Q: The target is an immunoglobulin subtype domain-containing protein from Cyprinidae, possibly just one domain of it, and the binder is a nanobody.

Target: MKNVVDEYEITVKTGKPLKMSVLFPNADKVEKNSSGAWREVWSRTDGVQSDRLNVTDGNLIIKAFTASDAGTYRVLDSKEKTLITVTVTGEKLRFVEMLFIKHLDS

Starting nanobody: QVQLVESGGGLVQAGGSLRLSCVVSGSTFSYNPYGWYRQAPGKQRELVAAIRSSGAASYVDSVKGRFTISKDNAKKTVYLQMNSLKPEDTADYFCNLAIVAGYEDDVWGQGTQVTVSS

Backbone model:
Amino acid sequence: MKNVVDEYEITVKTGKPLKMSVLFPNADKVEKNSSGAWREVWSRTDGVQSDRLNVTDGNLIIKAFTASDAGTYRVLDSKEKTLITVTVTGEKLRFVEMLFIKHLDS
Amino acid sequence: QVQLVESGGGLVQAGGSLRLSCVVSGSTFSYNPYGWYRQAPGKQRELVAAIRSSGAASYVDSVKGRFTISKDNAKKTVYLQMNSLKPEDTADYFCNLAIVAGYEDDVWGQGTQVTVSS
Repeated sequence: MKNVVDEYEITVKTGKPLKMSVLFPNADKVEKNSSGAWREVWSRTDGVQSDRLNVTDGNLIIKAFTASDAGTYRVLDSKEKTLITVTVTGEKLRFVEMLFIKHLDS
Repeated sequence: QVQLVESGGGLVQAGGSLRLSCVVSGSTFSYNPYGWYRQAPGKQRELVAAIRSSGAASYVDSVKGRFTISKDNAKKTVYLQMNSLKPEDTADYFCNLAIVAGYEDDVWGQGTQVTVSS
């Protein structure tokens, strides 16, 4: 297996922000894969293609993370070369922690 | 929690040089991409240069050929070498992580002021 040096993995809690300063000056588009297909979510030409994302000053921002935001994001230059890949996963409450509220005190 | 301390700014004449330093603590330094940002009075903070974990660097057009971003993993330090400085480079300069998850990790240092006189 060969390591890809600019691959990143990050875990984000539901409701928390995710900020990625990944829109480098040579970045041309960002694609997301959460179900086996790559979908454009931003391009320098057309801007943001998703109502989940905000772009400010080279930042790609999700203000309040949800499970639907999880997936793999890749940033491409104008020659379709991948500059960076970020795999984003959501942090989930453990089943025991969810049940605590209703049952552990009984 | 990540902490970032910028230094190396000052007053310099046009055409001069400065080297900015950013010491990072509380993170897995070598795996994270970093950016240098600047904020001129009355303007929004903007990305100027970025370095990925591979060492690959990207620059805004206005600083290409004049600025160099680099890092020293052993010192957990990110650098910005600024040559051929122009008055329009006058700003507060900040470093930060390029990928931030949660409010606790979106922390900015005080920055370092660069003033370029004509």

Where do they meet?

A: Numbering sequentially along each chain, CDR3 runs beside target P17 to S21, pairing backbone to backbone. CDR2 meets target D6, Y8, F24 and L83, and CDR1 reaches target Y8. All structures and outcomes here come from computation, and none is confirmed by experiment.

Q: In CDR3, I99 rests against target Y8, M20 and V86. What does I99R do?

A: It is predicted to be harmful, and the mutant cannot be placed reliably. Those neighbours are largely nonpolar, so probably accommodate a charge poorly.

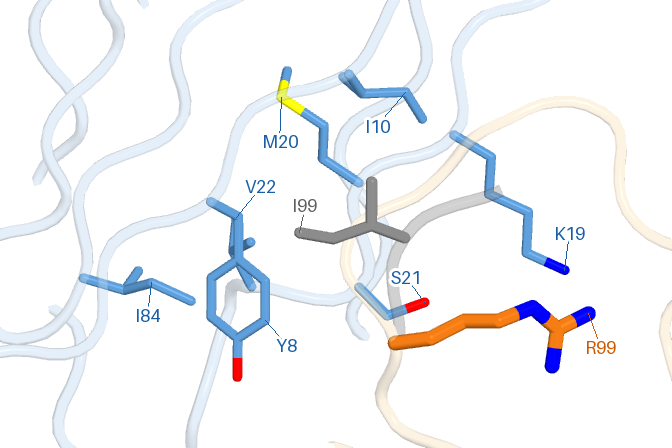
I99R near target Y8, M20 and I84, with the old side chain gray, the new one orange and target residues blue. Each close-up shows one of several predicted models, with close polar atoms joined by dashes; some don't hold up in repeat predictions, and the text doesn't count them.

Q: Y31 in CDR1 only grazes target Y8. How does Y31L fare?

A: Predicted affinity is about the same, and the parent sequence stays. Leucine also just brushes that tyrosine, so the ring seems to contribute little in this pose.

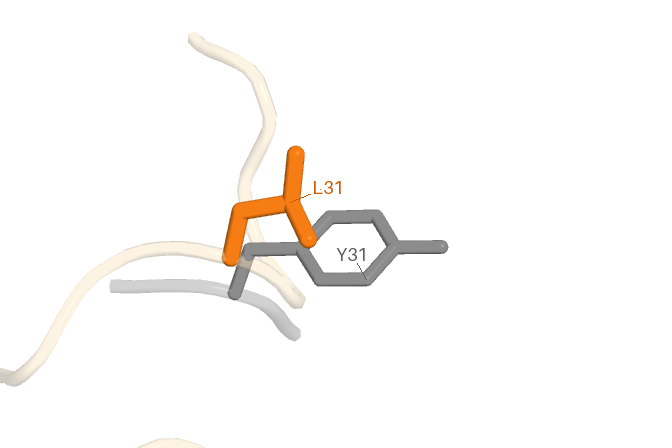
Y31L, with no target residue near enough to draw.

Q: S54 in CDR2 hydrogen-bonds to target D6 through both backbone and side chain. What about S54A?

A: It is predicted to be advantageous and becomes the parent sequence. Alanine keeps no steady contact, but the pose shifts: binder P33 and L47 meet target F24 while A50 leaves it, and binder S58 reaches target P25. The gain may come from this rearrangement.

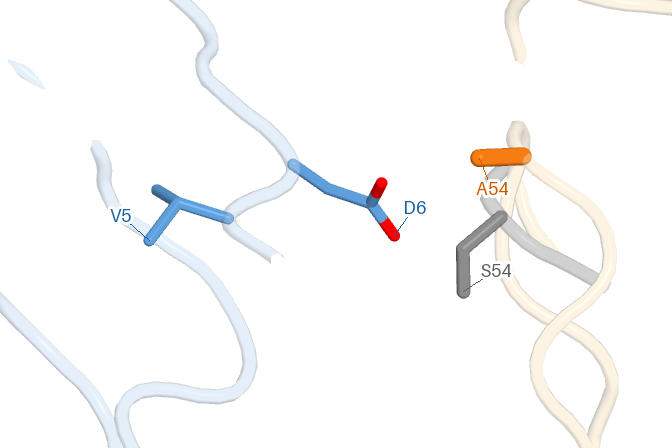
S54A beside target V5 and D6.

Q: In CDR3, L97 has no steady contact, while V100 now lies against target Y8 and I84 and pairs with the backbone of target S21. And L97F+V100L?

A: The pair scores far below the parent sequence, with no dependable pose. Leucine might fit the paired strand less well than valine, but the substitutions are not separated.

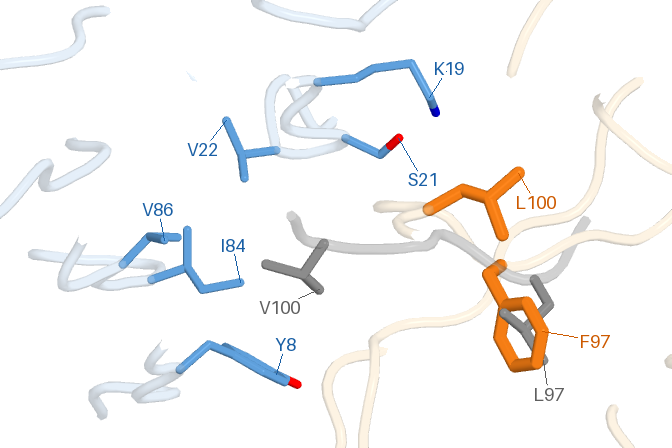
L97F+V100L laid onto the parent's pose, near target Y8, S21 and I84.

Q: L97 is still unengaged, and A98 skims target S21. What happens with L97F+A98R?

A: Predicted affinity is much higher, and this becomes the parent sequence. In a shifted pose, F97 nestles against target S21, V22, L23, F24 and G58, and the R98 backbone bonds to target S21. Binder A50 regains target F24, and framework Y37 reaches target D57. The ring plausibly fills unused space, though neither substitution earns the credit alone. Since F97 is present here too, V100L is the likelier problem in the previous mutant.

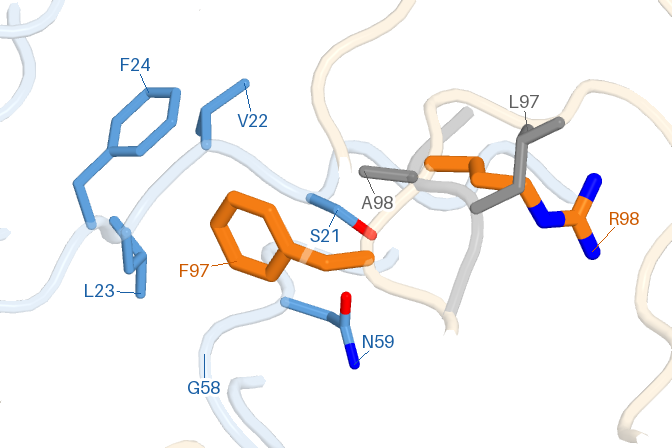
L97F+A98R near target S21, F24 and G58, with the earlier binder laid onto the new pose.

Q: R98 holds target S21 through its backbone. What is the effect of R98V?

A: It is predicted to be very damaging, leaving the binding mode uncertain. Valine could make the same backbone bond, so the contacts do not explain this.

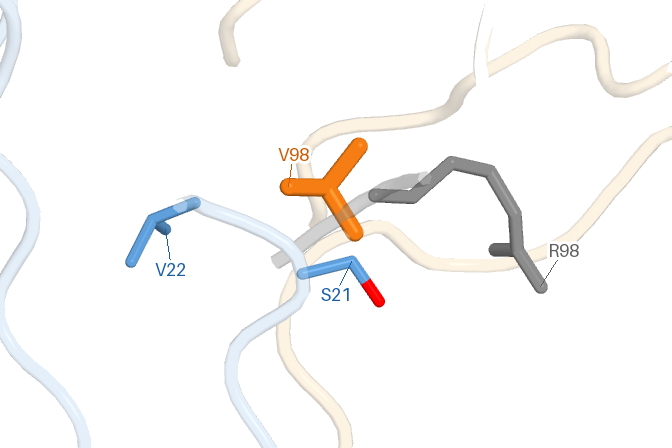
R98V beside target S21 and V22.

Q: P33 in CDR1 touches target Y8 and F24. S58 in CDR2 lies against target P25 and N26, hydrogen-bonding to the latter. How about P33I+S58A?

A: This mutant scores far below the parent sequence. I33 touches target S21 and F24, and A58 keeps its neighbours without the hydrogen bond. The pose moves, taking binder A50 off target F24 and R52 off target L83. Losing either the rigid proline or the hydroxyl could be responsible.

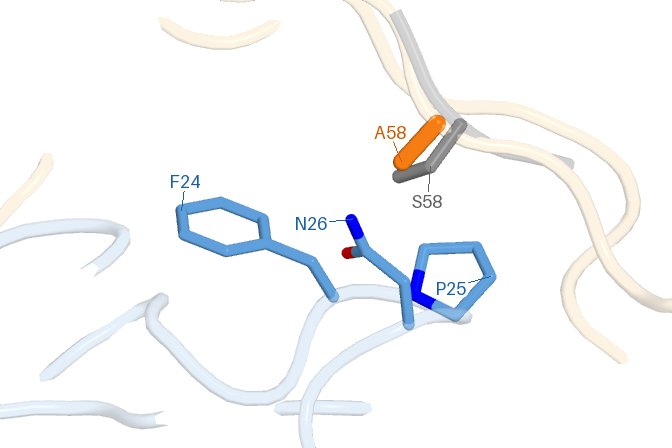
S58A near target F24, P25 and N26.

Q: Y103 in CDR3 leans on target P17. What does Y103R change?

A: It is predicted to be harmless but brings no gain, so it is not kept. Arginine hardly reaches the proline, suggesting that this contact matters little.

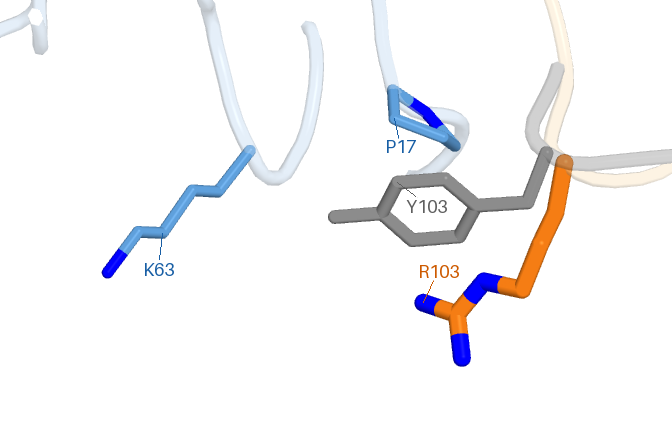
Y103R near target P17 and K63.

Q: I99 now sits against target Y8, and D106 in CDR3 forms a salt bridge with target K19. What comes of I99G+D106Y?

A: Predicted affinity is much lower, and no credible pose emerges. The pair removes both a nonpolar contact and a charge pairing, and glycine may loosen the strand. Their shares of the loss are unknown.

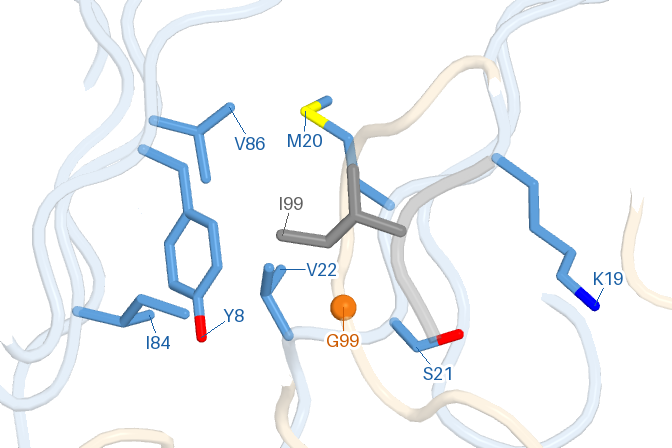
I99G laid onto the parent's pose, near target Y8, M20 and V86.

Q: A50 in CDR2 touches target F24, with S58 against target P25 and N26. And A50V+S58D?

A: Together they are predicted to be very harmful, and the mutant has no reliable placement. Valine may crowd the phenylalanine, or aspartate may bring charge where a neutral hydroxyl fits.

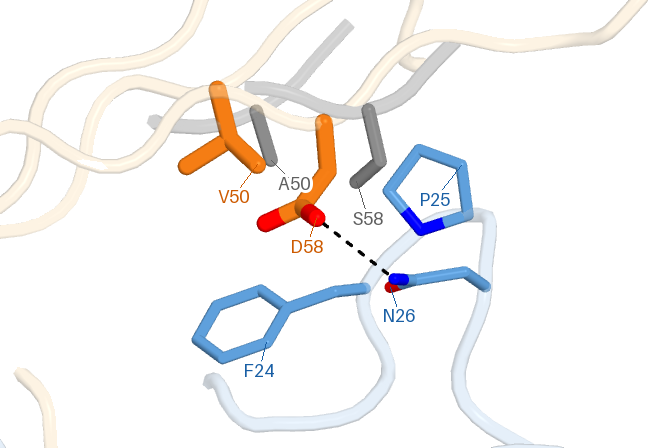
A50V+S58D near target F24, P25 and N26.

Q: P33 contacts target Y8 and F24, and Y103 contacts target P17. How does P33I+Y103G compare?

A: It scores below the parent sequence. G103 scarcely meets the proline, while I33 again touches target S21 and F24 in a shifted pose that separates binder A50 from target F24. Both mutants carrying P33I show this pattern, which casts suspicion on the isoleucine.

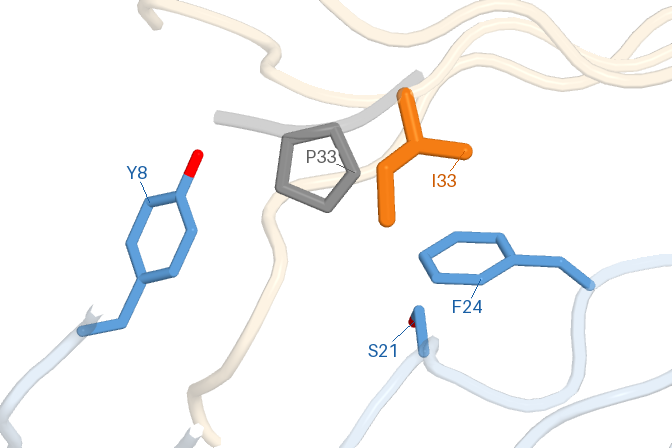
P33I near target Y8, S21 and F24.

Q: A54 only brushes target V5 and D6. What does restoring serine, A54S, do?

A: It is predicted to be helpful and is carried into the parent sequence. Serine again bonds to target D6 through backbone and hydroxyl, and binder A101 gains target V12, although R98 comes near the like charge of target K19. Alanine is favored earlier and serine now, so the value of these bonds apparently depends on the pose that accompanies F97 and R98.

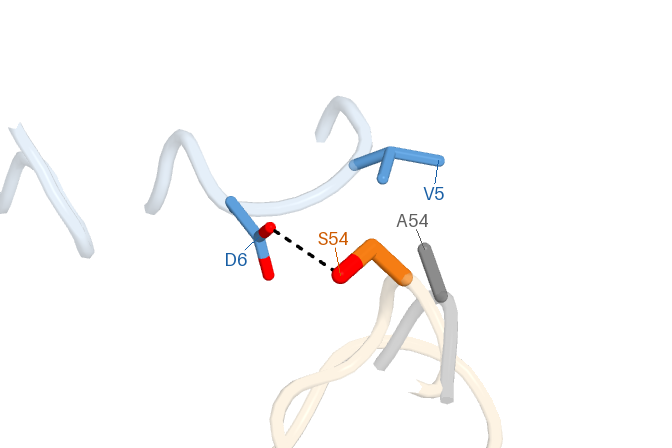
A54S beside target V5 and D6.

Q: In this parent sequence, P33 rests on target F24. What about P33A?

A: Predicted affinity is far lower. Alanine has no lasting contact, the pose shifts, and binder S53 and S54 lose backbone bonds to target D6. Proline may both meet the ring and hold the neighbouring loops in position.

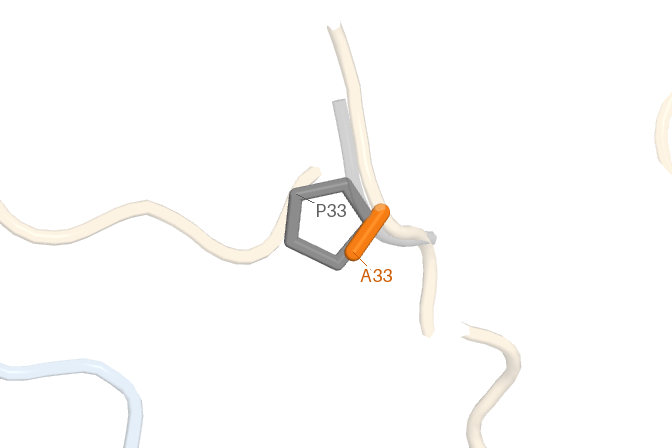
P33A, with the earlier binder laid onto the new pose and no target residue near enough to draw.

Q: Y103 still lies on target P17. How does Y103G do alone?

A: It is predicted to be tolerated, scoring level with the parent sequence, which stays. Glycine barely reaches the proline, so the side chain looks dispensable. That further implicates P33I in the earlier pair, though the parent differs at position 54.

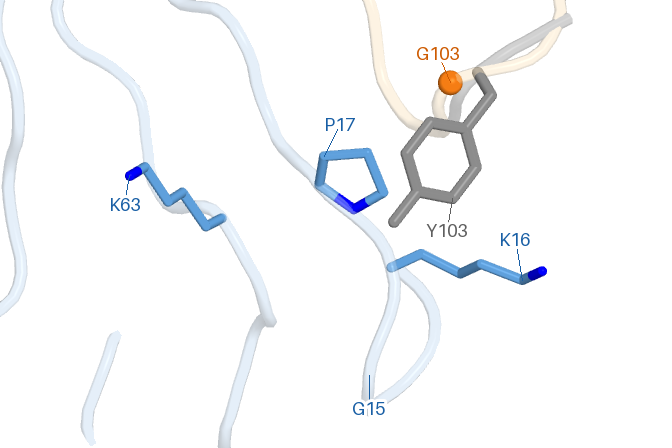
Y103G near target K16, P17 and K63.

Q: I99 contacts target Y8. What follows from I99T?

A: The mutant scores far below the parent sequence. CDR3 slips, so that T99 and V100 make backbone bonds to target S21 and V100 takes over target Y8. Binder P33 and A50 both lose target F24. Threonine is branched like isoleucine but smaller and polar; as with arginine, the likely cost is the missing nonpolar anchor.

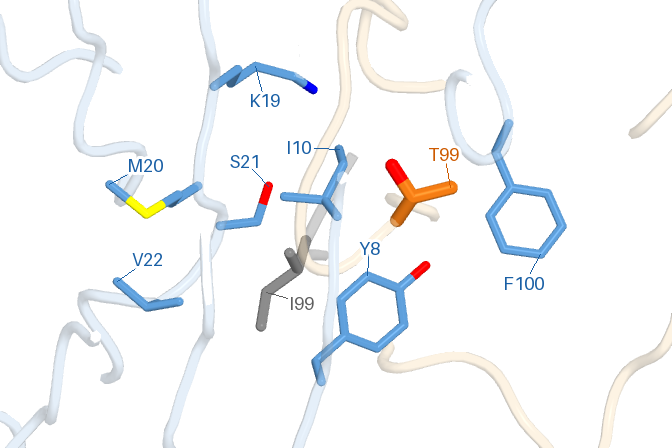
I99T near target Y8, M20 and S21.

Q: R52 in CDR2 lies against target D6, F24 and L83, with a salt bridge to D6 and a hydrogen bond to the L83 backbone. What does R52A do?

A: It is predicted to be severely damaging. Alanine touches only target D6, and the shifted binder loses the contacts of P33 with target F24 and Y37 with target D57. Arginine probably suits this spot because its long stem covers nonpolar surface while its charged tip makes the bonds.

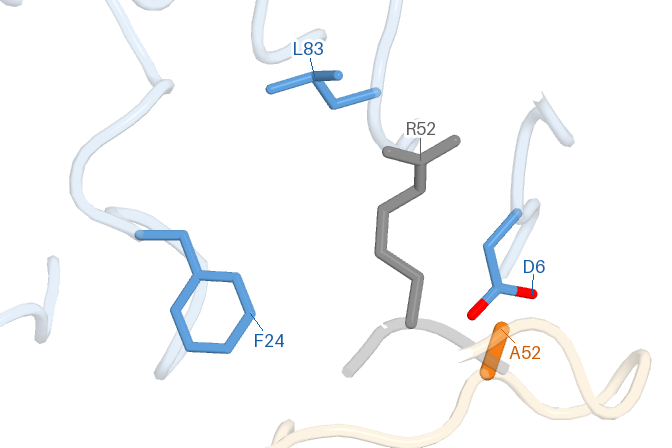
R52A near target D6, F24 and L83.

Q: P33 sits against target F24. How does P33M fare?

A: Predicted affinity is much lower. Methionine still touches that ring, but the pose moves, and binder A50 loses target F24, R52 its packing on target L83, and S53 a backbone bond to target D6. With alanine and isoleucine also disfavored, proline's shape and rigidity seem to matter more than nonpolar contact alone.

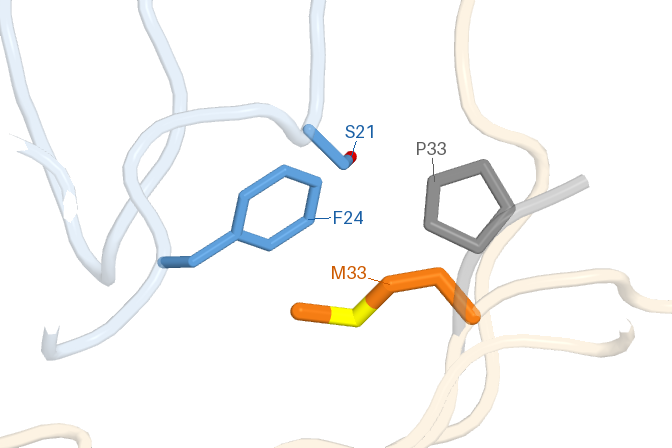
P33M near target S21 and F24.

Q: Which design is best overall?

A: The one carrying L97F+A98R, with serine restored at 54. It scores far above the start, and its interface is predicted with confidence.

Final nanobody: QVQLVESGGGLVQAGGSLRLSCVVSGSTFSYNPYGWYRQAPGKQRELVAAIRSSGAASYVDSVKGRFTISKDNAKKTVYLQMNSLKPEDTADYFCNFRIVAGYEDDVWGQGTQVTVSS

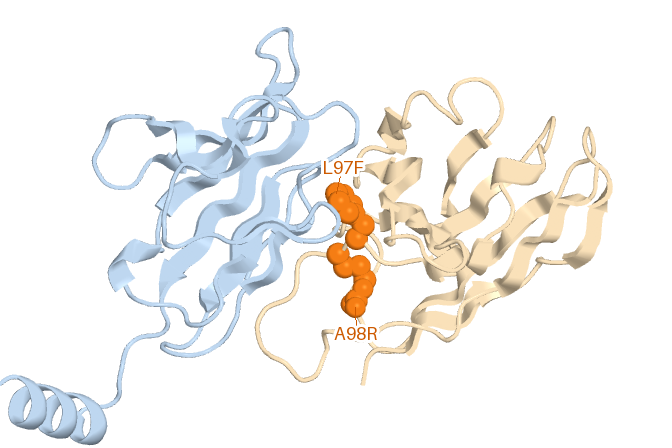
The final complex, with the target pale blue, the binder pale orange and the side chains that differ from the start as orange spheres.

Q: What does this target want from a binder?

A: The predictions favor a CDR3 that pairs with the target backbone at P17, K19 and S21, with nonpolar I99 against target Y8. They favor aromatic F97 against target S21 to F24, together with R98. Around target F24 they favor rigid P33 and long, positive R52, which also pairs with target D6. In this pose, the hydroxyl of S54 is preferred beside that aspartate.

Small A50, neutral S58, V100 and acidic D106 opposite target K19 are worth keeping, though each is changed only in a pair. Position 103 looks permissive, as does 31 in the starting pose. The predictions argue against polar or charged residues at 99, valine at 98, shortening R52 and replacing P33.